The target was a Flavobacterium protein annotated as a plasmid stabilization system component, and the sequence used may be a single domain of it. The site lay mainly on its helices, with adjoining loop and strand residues. The binder was an 84-residue minibinder.

Target sequence: MKNKKYVADTVKSDLREAAEWYNNAKKGLGLIFLRDINVNITYITENPLVYSIRYSNIRVAFSNKFPYGIHYEFILQENQVNIIAVYHTSRSPKL

Starting binder sequence: DYYYGYYGEEDYDLSNFKGDIKKLADILLEFNDLPDSLDGIKEYLISKGFSEEKAEKLISKRDKFKSSVNFEFYLAYKVYKSQQ

Backbone model:
Amino acid sequence: MKNKKYVADTVKSDLREAAEWYNNAKKGLGLIFLRDINVNITYITENPLVYSIRYSNIRVAFSNKFPYGIHYEFILQENQVNIIAVYHTSRSPKL
Amino acid sequence: DYYYGYYGEEDYDLSNFKGDIKKLADILLEFNDLPDSLDGIKEYLISKGFSEEKAEKLISKRDKFKSSVNFEFYLAYKVYKSQQ
Repeated sequence: MKNKKYVADTVKSDLREAAEWYNNAKKGLGLIFLRDINVNITYITENPLVYSIRYSNIRVAFSNKFPYGIHYEFILQENQVNIIAVYHTSRSPKL
Repeated sequence: DYYYGYYGEEDYDLSNFKGDIKKLADILLEFNDLPDSLDGIKEYLISKGFSEEKAEKLISKRDKFKSSVNFEFYLAYKVYKSQQ
């Protein structure tokens, strides 16, 4: 049985802006980033319980290729994954 | 080769894409709103101006892709090109 997914509008807007940012940094990198995002969203949708709860009822999946975490919740009674935020992590110690 | 470069589980060679990244990104992100079904994808393609025959031909290629993500990127590129 496949889970349903919902991606918040703010997440879509942030991802479009990040893809443009990456593509301006290096041509083609924006699409590589979007592919990595979509691969991780698909994995989360198929395996919503693999990542531990980090706060409230929110789980975080971290990318191995890009410095981000995908924040989501899984609503068991609806078989639904809600992608609520993409947190861009930085290597800066001031975080 | 078109089929080698764009439809496997390998990363696409995106150095050849010279179009509007924001427009392609918008199309890619629309796939997250679609039902998880070939019929839902077909209806989306028709809404973008593809004939039912062309939409059916495109979705019939699903089995040539190892992952749904790669298939969605293929379709998003076709939609992008159709709007140029």

At the start, binder helix 2 lay against target residues including Lys12, Leu15, Arg16, Glu20 and Leu31, while helix 5 met target Leu34, Arg35, Asn38 and Val39. All structures and outcomes were computed, not measured, and reflect a model's assessment of each predicted interface. Each trial made its substitutions in the binder, starting from the best design so far.

## Trial 1: positions 32, 73 and 81

The combination p.Asn32Ser + p.Phe73Tyr + p.Lys81Glu gave a large predicted loss. Binder Asn32 had rested against target Lys5 and Val7, and binder Phe73 against target Leu34, Arg35 and Asn38, while Lys81 had no lasting contact. The model could not place the variant reliably, so no new contacts were available to explain the loss. The starting design was retained.

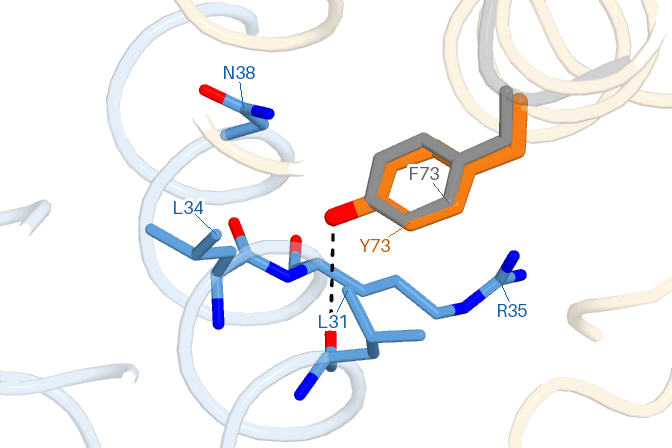
The p.Phe73Tyr substitution, with the old side chain in gray, the new one in orange, and target Leu31, Leu34, Arg35 and Asn38 in blue. Throughout, dashed lines are the polar contacts of just the one model drawn; the description keeps to bonds found in a majority of the models.

## Trial 2: position 29

With p.Leu29Phe, the modelled interface improved. On binder helix 2, leucine had touched target Lys12, Leu15 and Arg16; phenylalanine kept Lys12 and Leu15. Its ring may fit well against that leucine and the hydrocarbon stem of the lysine. Changes nearby may also have contributed: binder Lys22 gained a salt bridge to target Glu20, and binder Asn32 a hydrogen bond to target Asn38. The substitution was carried forward.

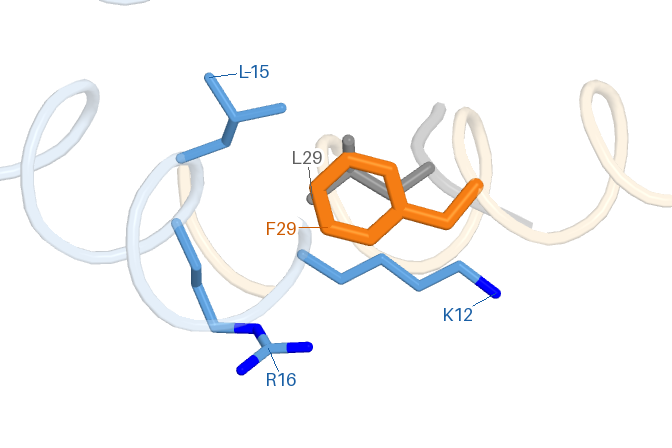
The p.Leu29Phe substitution beside target Lys12, Leu15 and Arg16.

## Trial 3: positions 24 and 69

The pair p.Leu24Tyr + p.Val69Gly was predicted to stabilize the complex. Binder Tyr24 covered target Leu31, as leucine had. On helix 5, valine's packing against target Asn38 and Val39 gave way to a hydrogen bond from the glycine backbone to Asn38, and binder Leu28 also reached that asparagine. Removing the side chain may have let the backbone approach more closely, although neither substitution was tested alone. Both were kept.

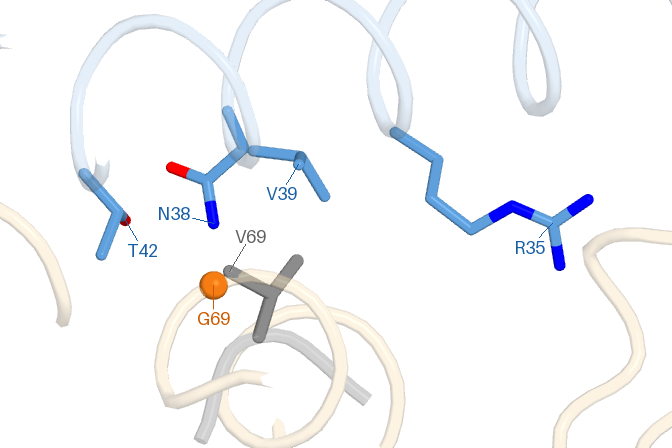
The p.Val69Gly substitution with target Arg35, Asn38, Val39 and Thr42.

## Trial 4: position 15

After p.Ser15Glu, the modelled interface was essentially unchanged. Both side chains on binder helix 1 only grazed target Lys27 and Gly28, and the added carboxylate formed no salt bridge with the lysine. Serine was retained.

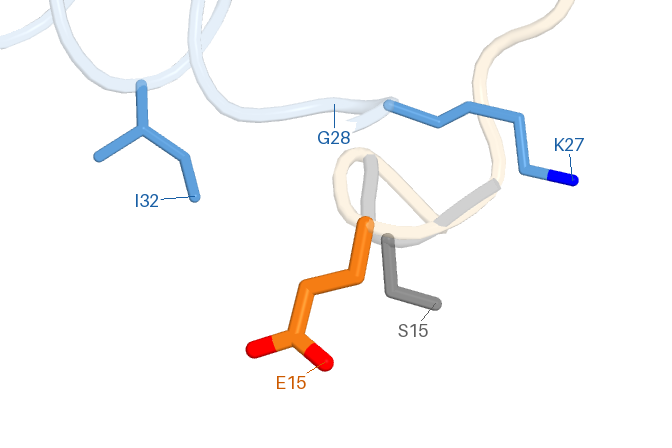
The p.Ser15Glu substitution near target Lys27, Gly28 and Ile32.

## Trial 5: positions 21 and 22

The variant p.Ile21Phe + p.Lys22Val was less likely to bind, by the model. Binder Ile21 had nestled among target Ala19, Glu20, Gly30, Leu31 and Leu34; phenylalanine kept these and added Asn23. Binder Lys22 had lain along target Arg16 and Glu20 and formed salt bridges with Glu17 and Glu20, whereas the short, uncharged valine hardly reached the target. Lost charge pairing was a plausible cause, as was crowding by the ring. Neither substitution was kept.

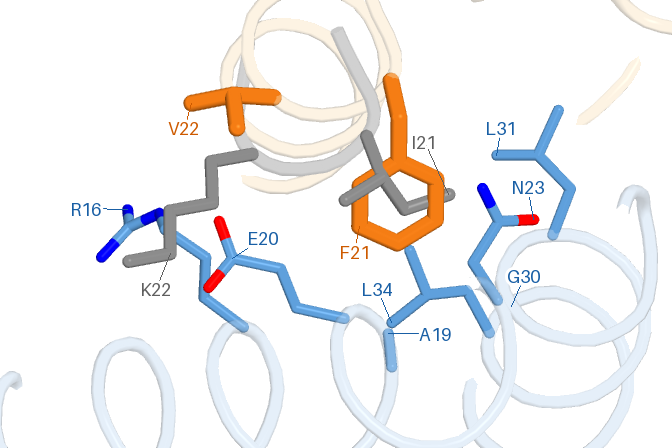
The p.Ile21Phe + p.Lys22Val substitutions among target Arg16, Ala19, Glu20, Asn23, Leu31 and Leu34.

## Trial 6: position 1

The substitution p.Asp1Gln produced neither a predicted gain nor a loss. Neither residue at the binder's N-terminus engaged the target consistently, which probably explains why removing the charge mattered little. Aspartate stayed.

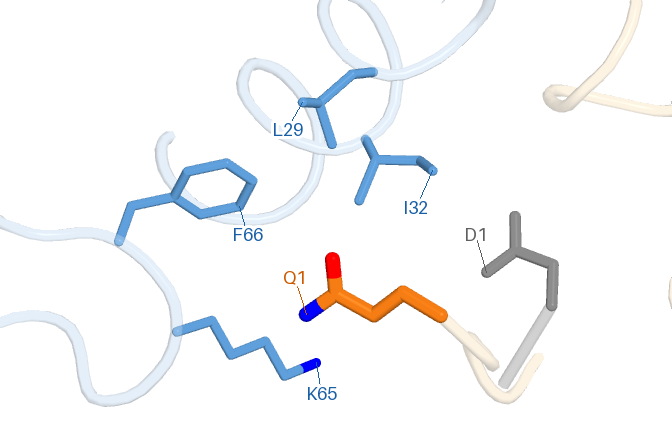
The p.Asp1Gln substitution with target Leu29, Ile32, Lys65 and Phe66, the old binder superimposed on the new pose.

## Trial 7: positions 21 and 69

With p.Ile21Leu + p.Gly69Glu, the modelled interface deteriorated sharply. Binder Leu21, as large as isoleucine but branched differently, touched target Asn23 and lost Glu20 and Leu34. Binder Glu69 lay against target Val39 and hydrogen-bonded to Thr42, but the backbone bond to Asn38 disappeared. A poorer fit at either position could have outweighed the new contacts, and the pair was discarded.

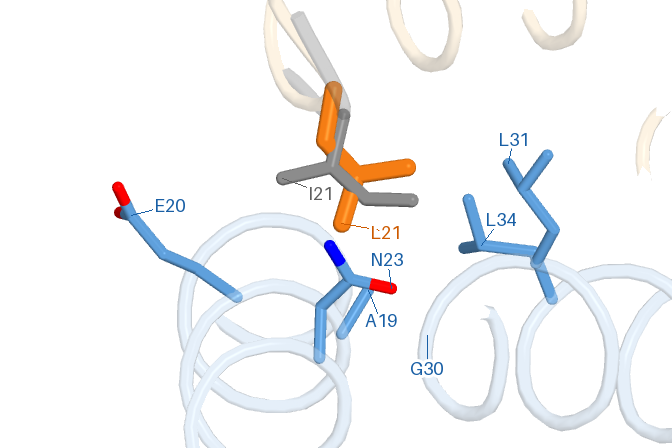
The p.Ile21Leu substitution among target Ala19, Glu20, Asn23, Gly30, Leu31 and Leu34.

## Trial 8: positions 3, 17 and 21

The combination p.Tyr3Phe + p.Phe17Val + p.Ile21Gln was predicted to destabilize the complex severely. In the binder's loops, Phe3 reached target Lys26 and Val17 preserved contact with target Leu31. Binder Gln21 met target Asn23 and Leu31 but gave up Ala19, Glu20, Gly30 and Leu34. A polar amide probably suited this largely nonpolar patch poorly, though its effect was not isolated. None of the substitutions was kept.

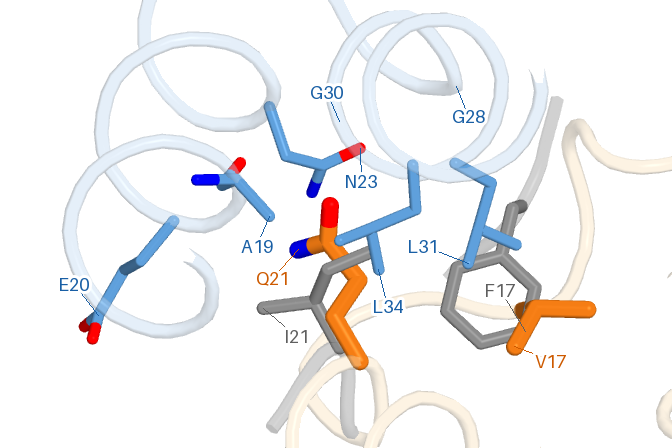
The p.Ile21Gln + p.Phe17Val substitutions with target Ala19, Glu20, Asn23, Gly30, Leu31 and Leu34.

## Trial 9: positions 3 and 12

The variant p.Tyr3Phe + p.Tyr12Met was about as likely to bind, by the model, as the best design so far. Binder Phe3 settled against target Val39, Asn40 and Tyr43, where tyrosine had made no persistent contact. Binder Met12 lost a glancing contact with target Arg35. The added packing brought no evident net benefit, and the pair was dropped.

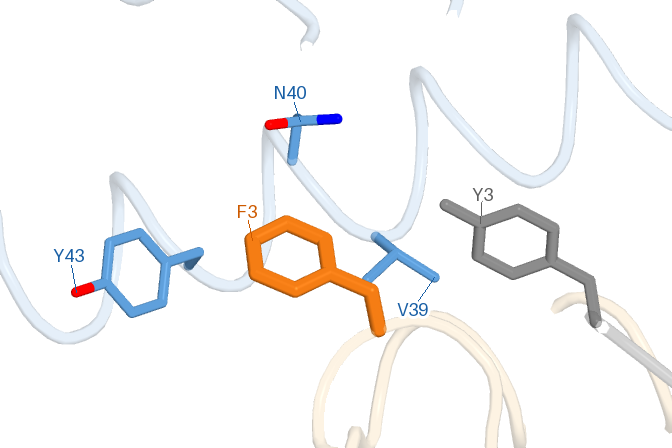
The p.Tyr3Phe substitution near target Val39, Asn40 and Tyr43, the old binder superimposed on the new pose.

## Trial 10: position 36

For p.Asp36Asn, the prediction was neutral. This binder loop residue stayed against target Lys2, exchanging a backbone hydrogen bond to it for a bond to the backbone of target Asn3. The negative charge appeared dispensable in this setting, but aspartate was retained.

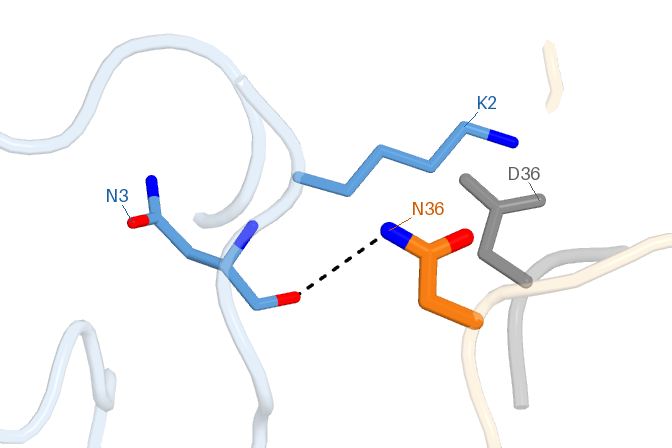
The p.Asp36Asn substitution beside target Lys2 and Asn3.

## Trial 11: position 25

The substitution p.Ala25Met brought a predicted loss. On binder helix 2, alanine had touched target Leu34, and methionine extended to Leu15 and Arg16 as well. However, binder Ile21, Lys22 and Leu28 lost their packing against target Glu20, Arg16 and Asn38, respectively. The longer side chain may have wedged its neighbours out of place. Alanine was kept.

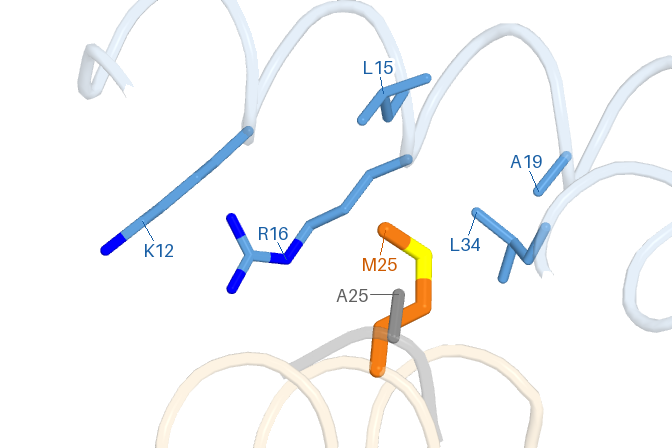
The p.Ala25Met substitution among target Lys12, Leu15, Arg16, Ala19 and Leu34.

## Trial 12: position 68

With p.Ser68Met, the modelled interface held steady. Like serine, methionine on binder helix 5 only brushed target Thr42 and Glu46, suggesting that it found little surface to bury there. It was not adopted.

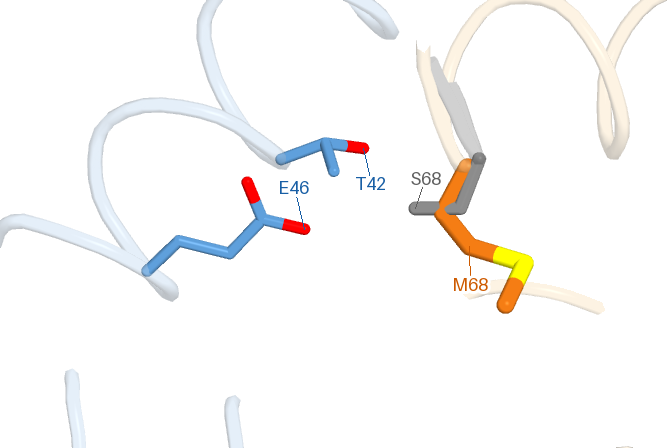
The p.Ser68Met substitution near target Thr42 and Glu46.

## Trial 13: positions 17 and 32

The pair p.Phe17Tyr + p.Asn32Tyr left predicted stability about the same. Binder Tyr17 still lay on target Leu31. Binder Tyr32 preserved the contact with target Lys5 and the hydrogen bond to Asn38, and added Val7, while binder Asp36 lost its backbone bond to target Lys2. The tyrosines seemed largely to reproduce the roles of their predecessors, and neither was kept.

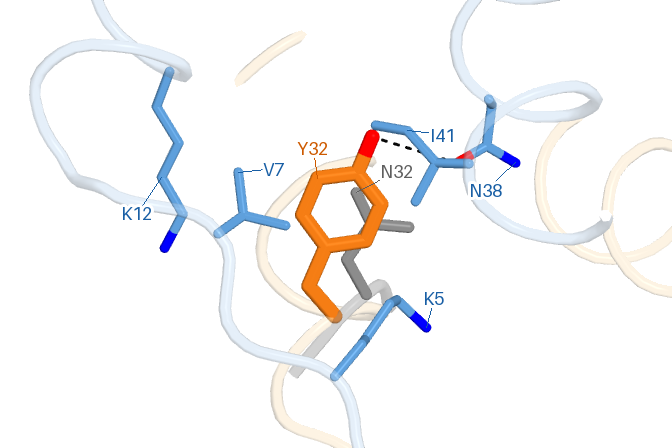
The p.Asn32Tyr substitution with target Lys5, Val7, Lys12, Asn38 and Ile41.

## Trial 14: positions 3, 22 and 29

The combination p.Tyr3Trp + p.Lys22His + p.Phe29Leu made no appreciable difference to predicted binding. Binder Trp3 skimmed target Arg35. Binder His22 replaced lysine's salt bridges with hydrogen bonds to target Arg16 and Glu20, and binder Leu29 kept target Lys12 but lost Leu15. Because phenylalanine had outperformed leucine in trial 2, other changes may have compensated for its removal. The best design so far was unchanged.

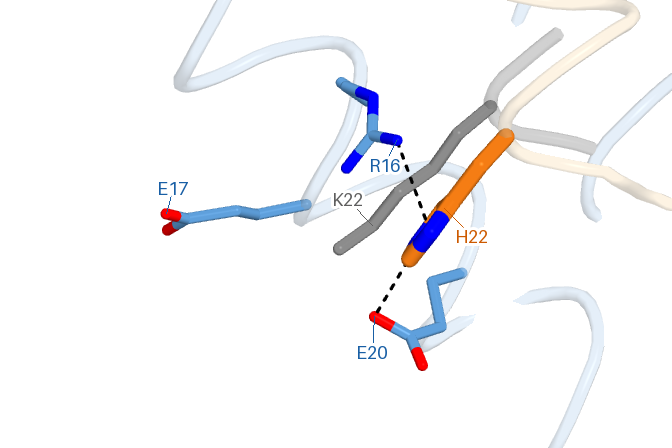
The p.Lys22His substitution beside target Arg16, Glu17 and Glu20.

## Trial 15: positions 29 and 32

The variant p.Phe29Arg + p.Asn32Arg was far less likely to bind, by the model. Binder Phe29 had covered target Lys12 and Leu15, and binder Asn32 had engaged target Lys5 and Asn38. Repulsion between the arginines and these lysines was a reasonable explanation, but the model found no dependable arrangement in which to check it. Both substitutions were discarded.

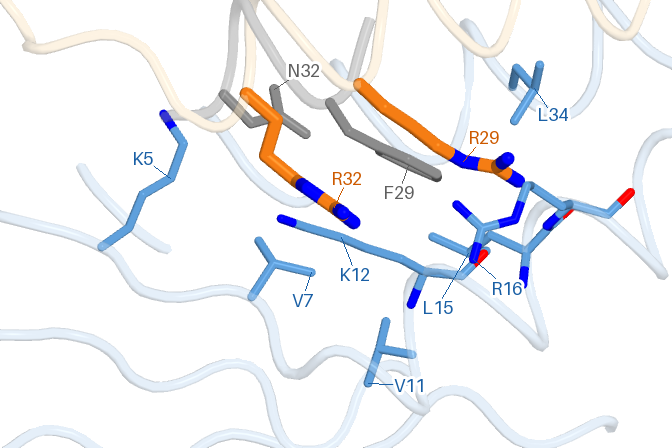
The p.Phe29Arg + p.Asn32Arg variant superimposed on the earlier design's pose, with target Lys5, Val7, Lys12, Leu15 and Arg16.

## Trial 16: positions 1, 17 and 36

With p.Asp1Lys + p.Phe17Leu + p.Asp36Glu, the modelled interface deteriorated. Binder position 1 remained disengaged, Leu17 lost the ring's contact with target Leu31, and binder Glu36 left target Lys2 for a salt bridge with Lys5. Either loop's lost contacts could have mattered, but their effects could not be separated. The variant was set aside.

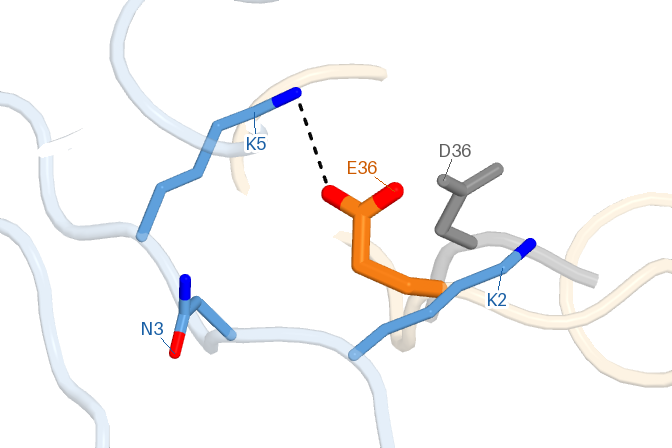
The p.Asp36Glu substitution near target Lys2, Asn3 and Lys5.

## Trial 17: positions 32, 40 and 68

The combination p.Asn32Ile + p.Gly40Ala + p.Ser68Trp gave a predicted gain. Binder Ile32 fitted against target Lys5 and Asn38, replacing the hydrogen bond to Asn38 with packing, and binder Asp36 gained a salt bridge to target Lys5. Binder Trp68 only grazed target Thr42. Binder Ala40, like glycine, made no regular contact, though alanine may have steadied helix 3. No substitution could be credited alone, and all three were carried forward.

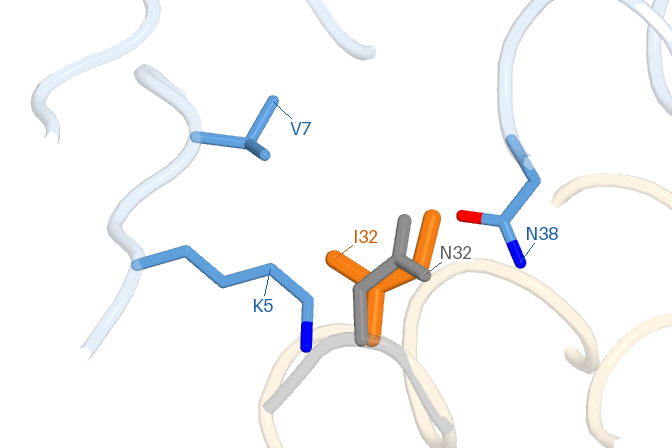
The p.Asn32Ile substitution beside target Lys5, Val7 and Asn38.

## Trial 18: positions 15, 29 and 69

The set p.Ser15Glu + p.Phe29Leu + p.Gly69Asn was predicted to destabilize the complex greatly. Binder Glu15 formed a salt bridge with target Lys26, and binder Leu29 exchanged target Lys12 for Arg16 and Leu34. Where the glycine backbone had bonded to target Asn38 and Thr42, binder Asn69 made hydrogen bonds of its own and pressed against target Val39 and Thr42. The binder shifted, however, and its Ile21 lost target Ala19, Glu20 and Gly30. As in trial 7, a side chain at position 69 may have disturbed the fit, though again it was not tested alone. Nothing was kept.

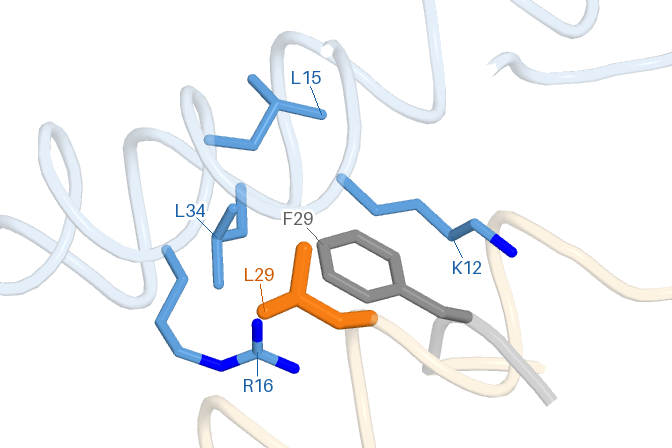
The p.Phe29Leu substitution with target Lys12, Leu15, Arg16 and Leu34.

## Trial 19: position 73

After p.Phe73Ala, predicted binding was about the same. The ring on binder helix 5 had spanned target Leu31, Leu34 and Arg35, whereas alanine reached only Arg35. The contacts did not explain why this loss of packing was tolerated. Phenylalanine was retained.

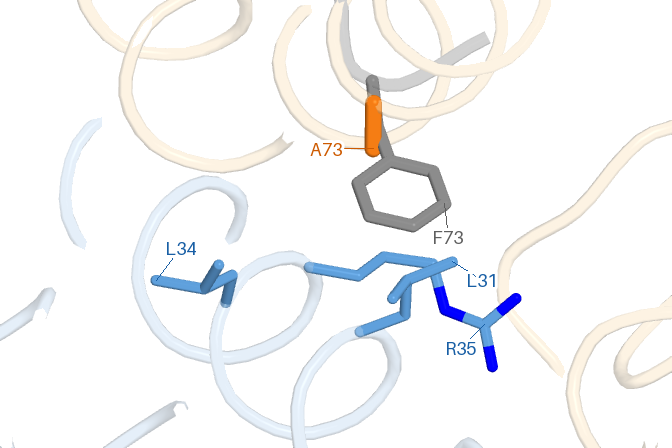
The p.Phe73Ala substitution beside target Leu31, Leu34 and Arg35.

## The final design and the target's preferences

The best design overall came from trial 17 and carried p.Leu24Tyr + p.Leu29Phe + p.Asn32Ile + p.Gly40Ala + p.Ser68Trp + p.Val69Gly. By the model, it was far more likely to bind than the starting design, and its interface was predicted with confidence.

Final binder sequence: DYYYGYYGEEDYDLSNFKGDIKKYADILFEFIDLPDSLDAIKEYLISKGFSEEKAEKLISKRDKFKSWGNFEFYLAYKVYKSQQ

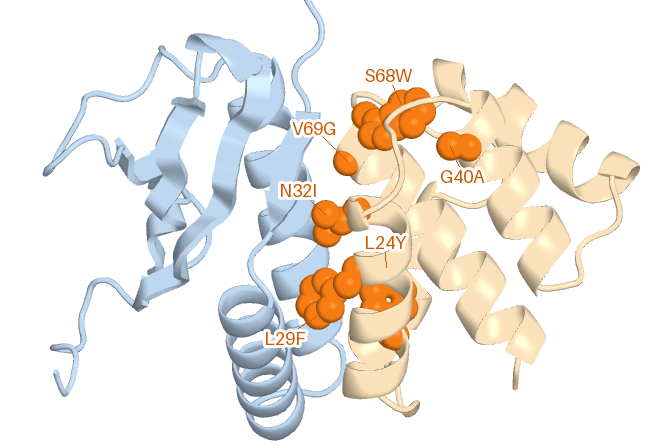
The final complex, with the target in pale blue, the binder in pale orange and side chains that differ from the start as orange spheres.

The predictions favored an interface carried by binder helix 2, with nonpolar packing flanked by complementary charges. Ile21 and Tyr24 covered target Leu31 and Leu34, Phe29 met target Lys12 and Leu15, and Ile32 met target Lys5 and Asn38. Only Phe29 was shown to give a predicted gain on its own. Binder Asp26, Asp33 and Asp36 paired with target Arg16, Lys12 and Lys5, respectively. Binder position 22 appeared to suit a polar partner for target Glu20, such as lysine or histidine. Small residues were favored at binder position 25 and at position 69, where the glycine backbone bonded to target Asn38 and Thr42.

The predictions disfavored methionine at binder position 25 and paired arginines at 29 and 32. Every variant that replaced Ile21 or Gly69 also gave a predicted loss, although always alongside other substitutions. Single substitutions at positions 1, 15, 36, 68 and 73 made little difference. Added contacts brought no predicted benefit when they came at the expense of the close fit of helix 2.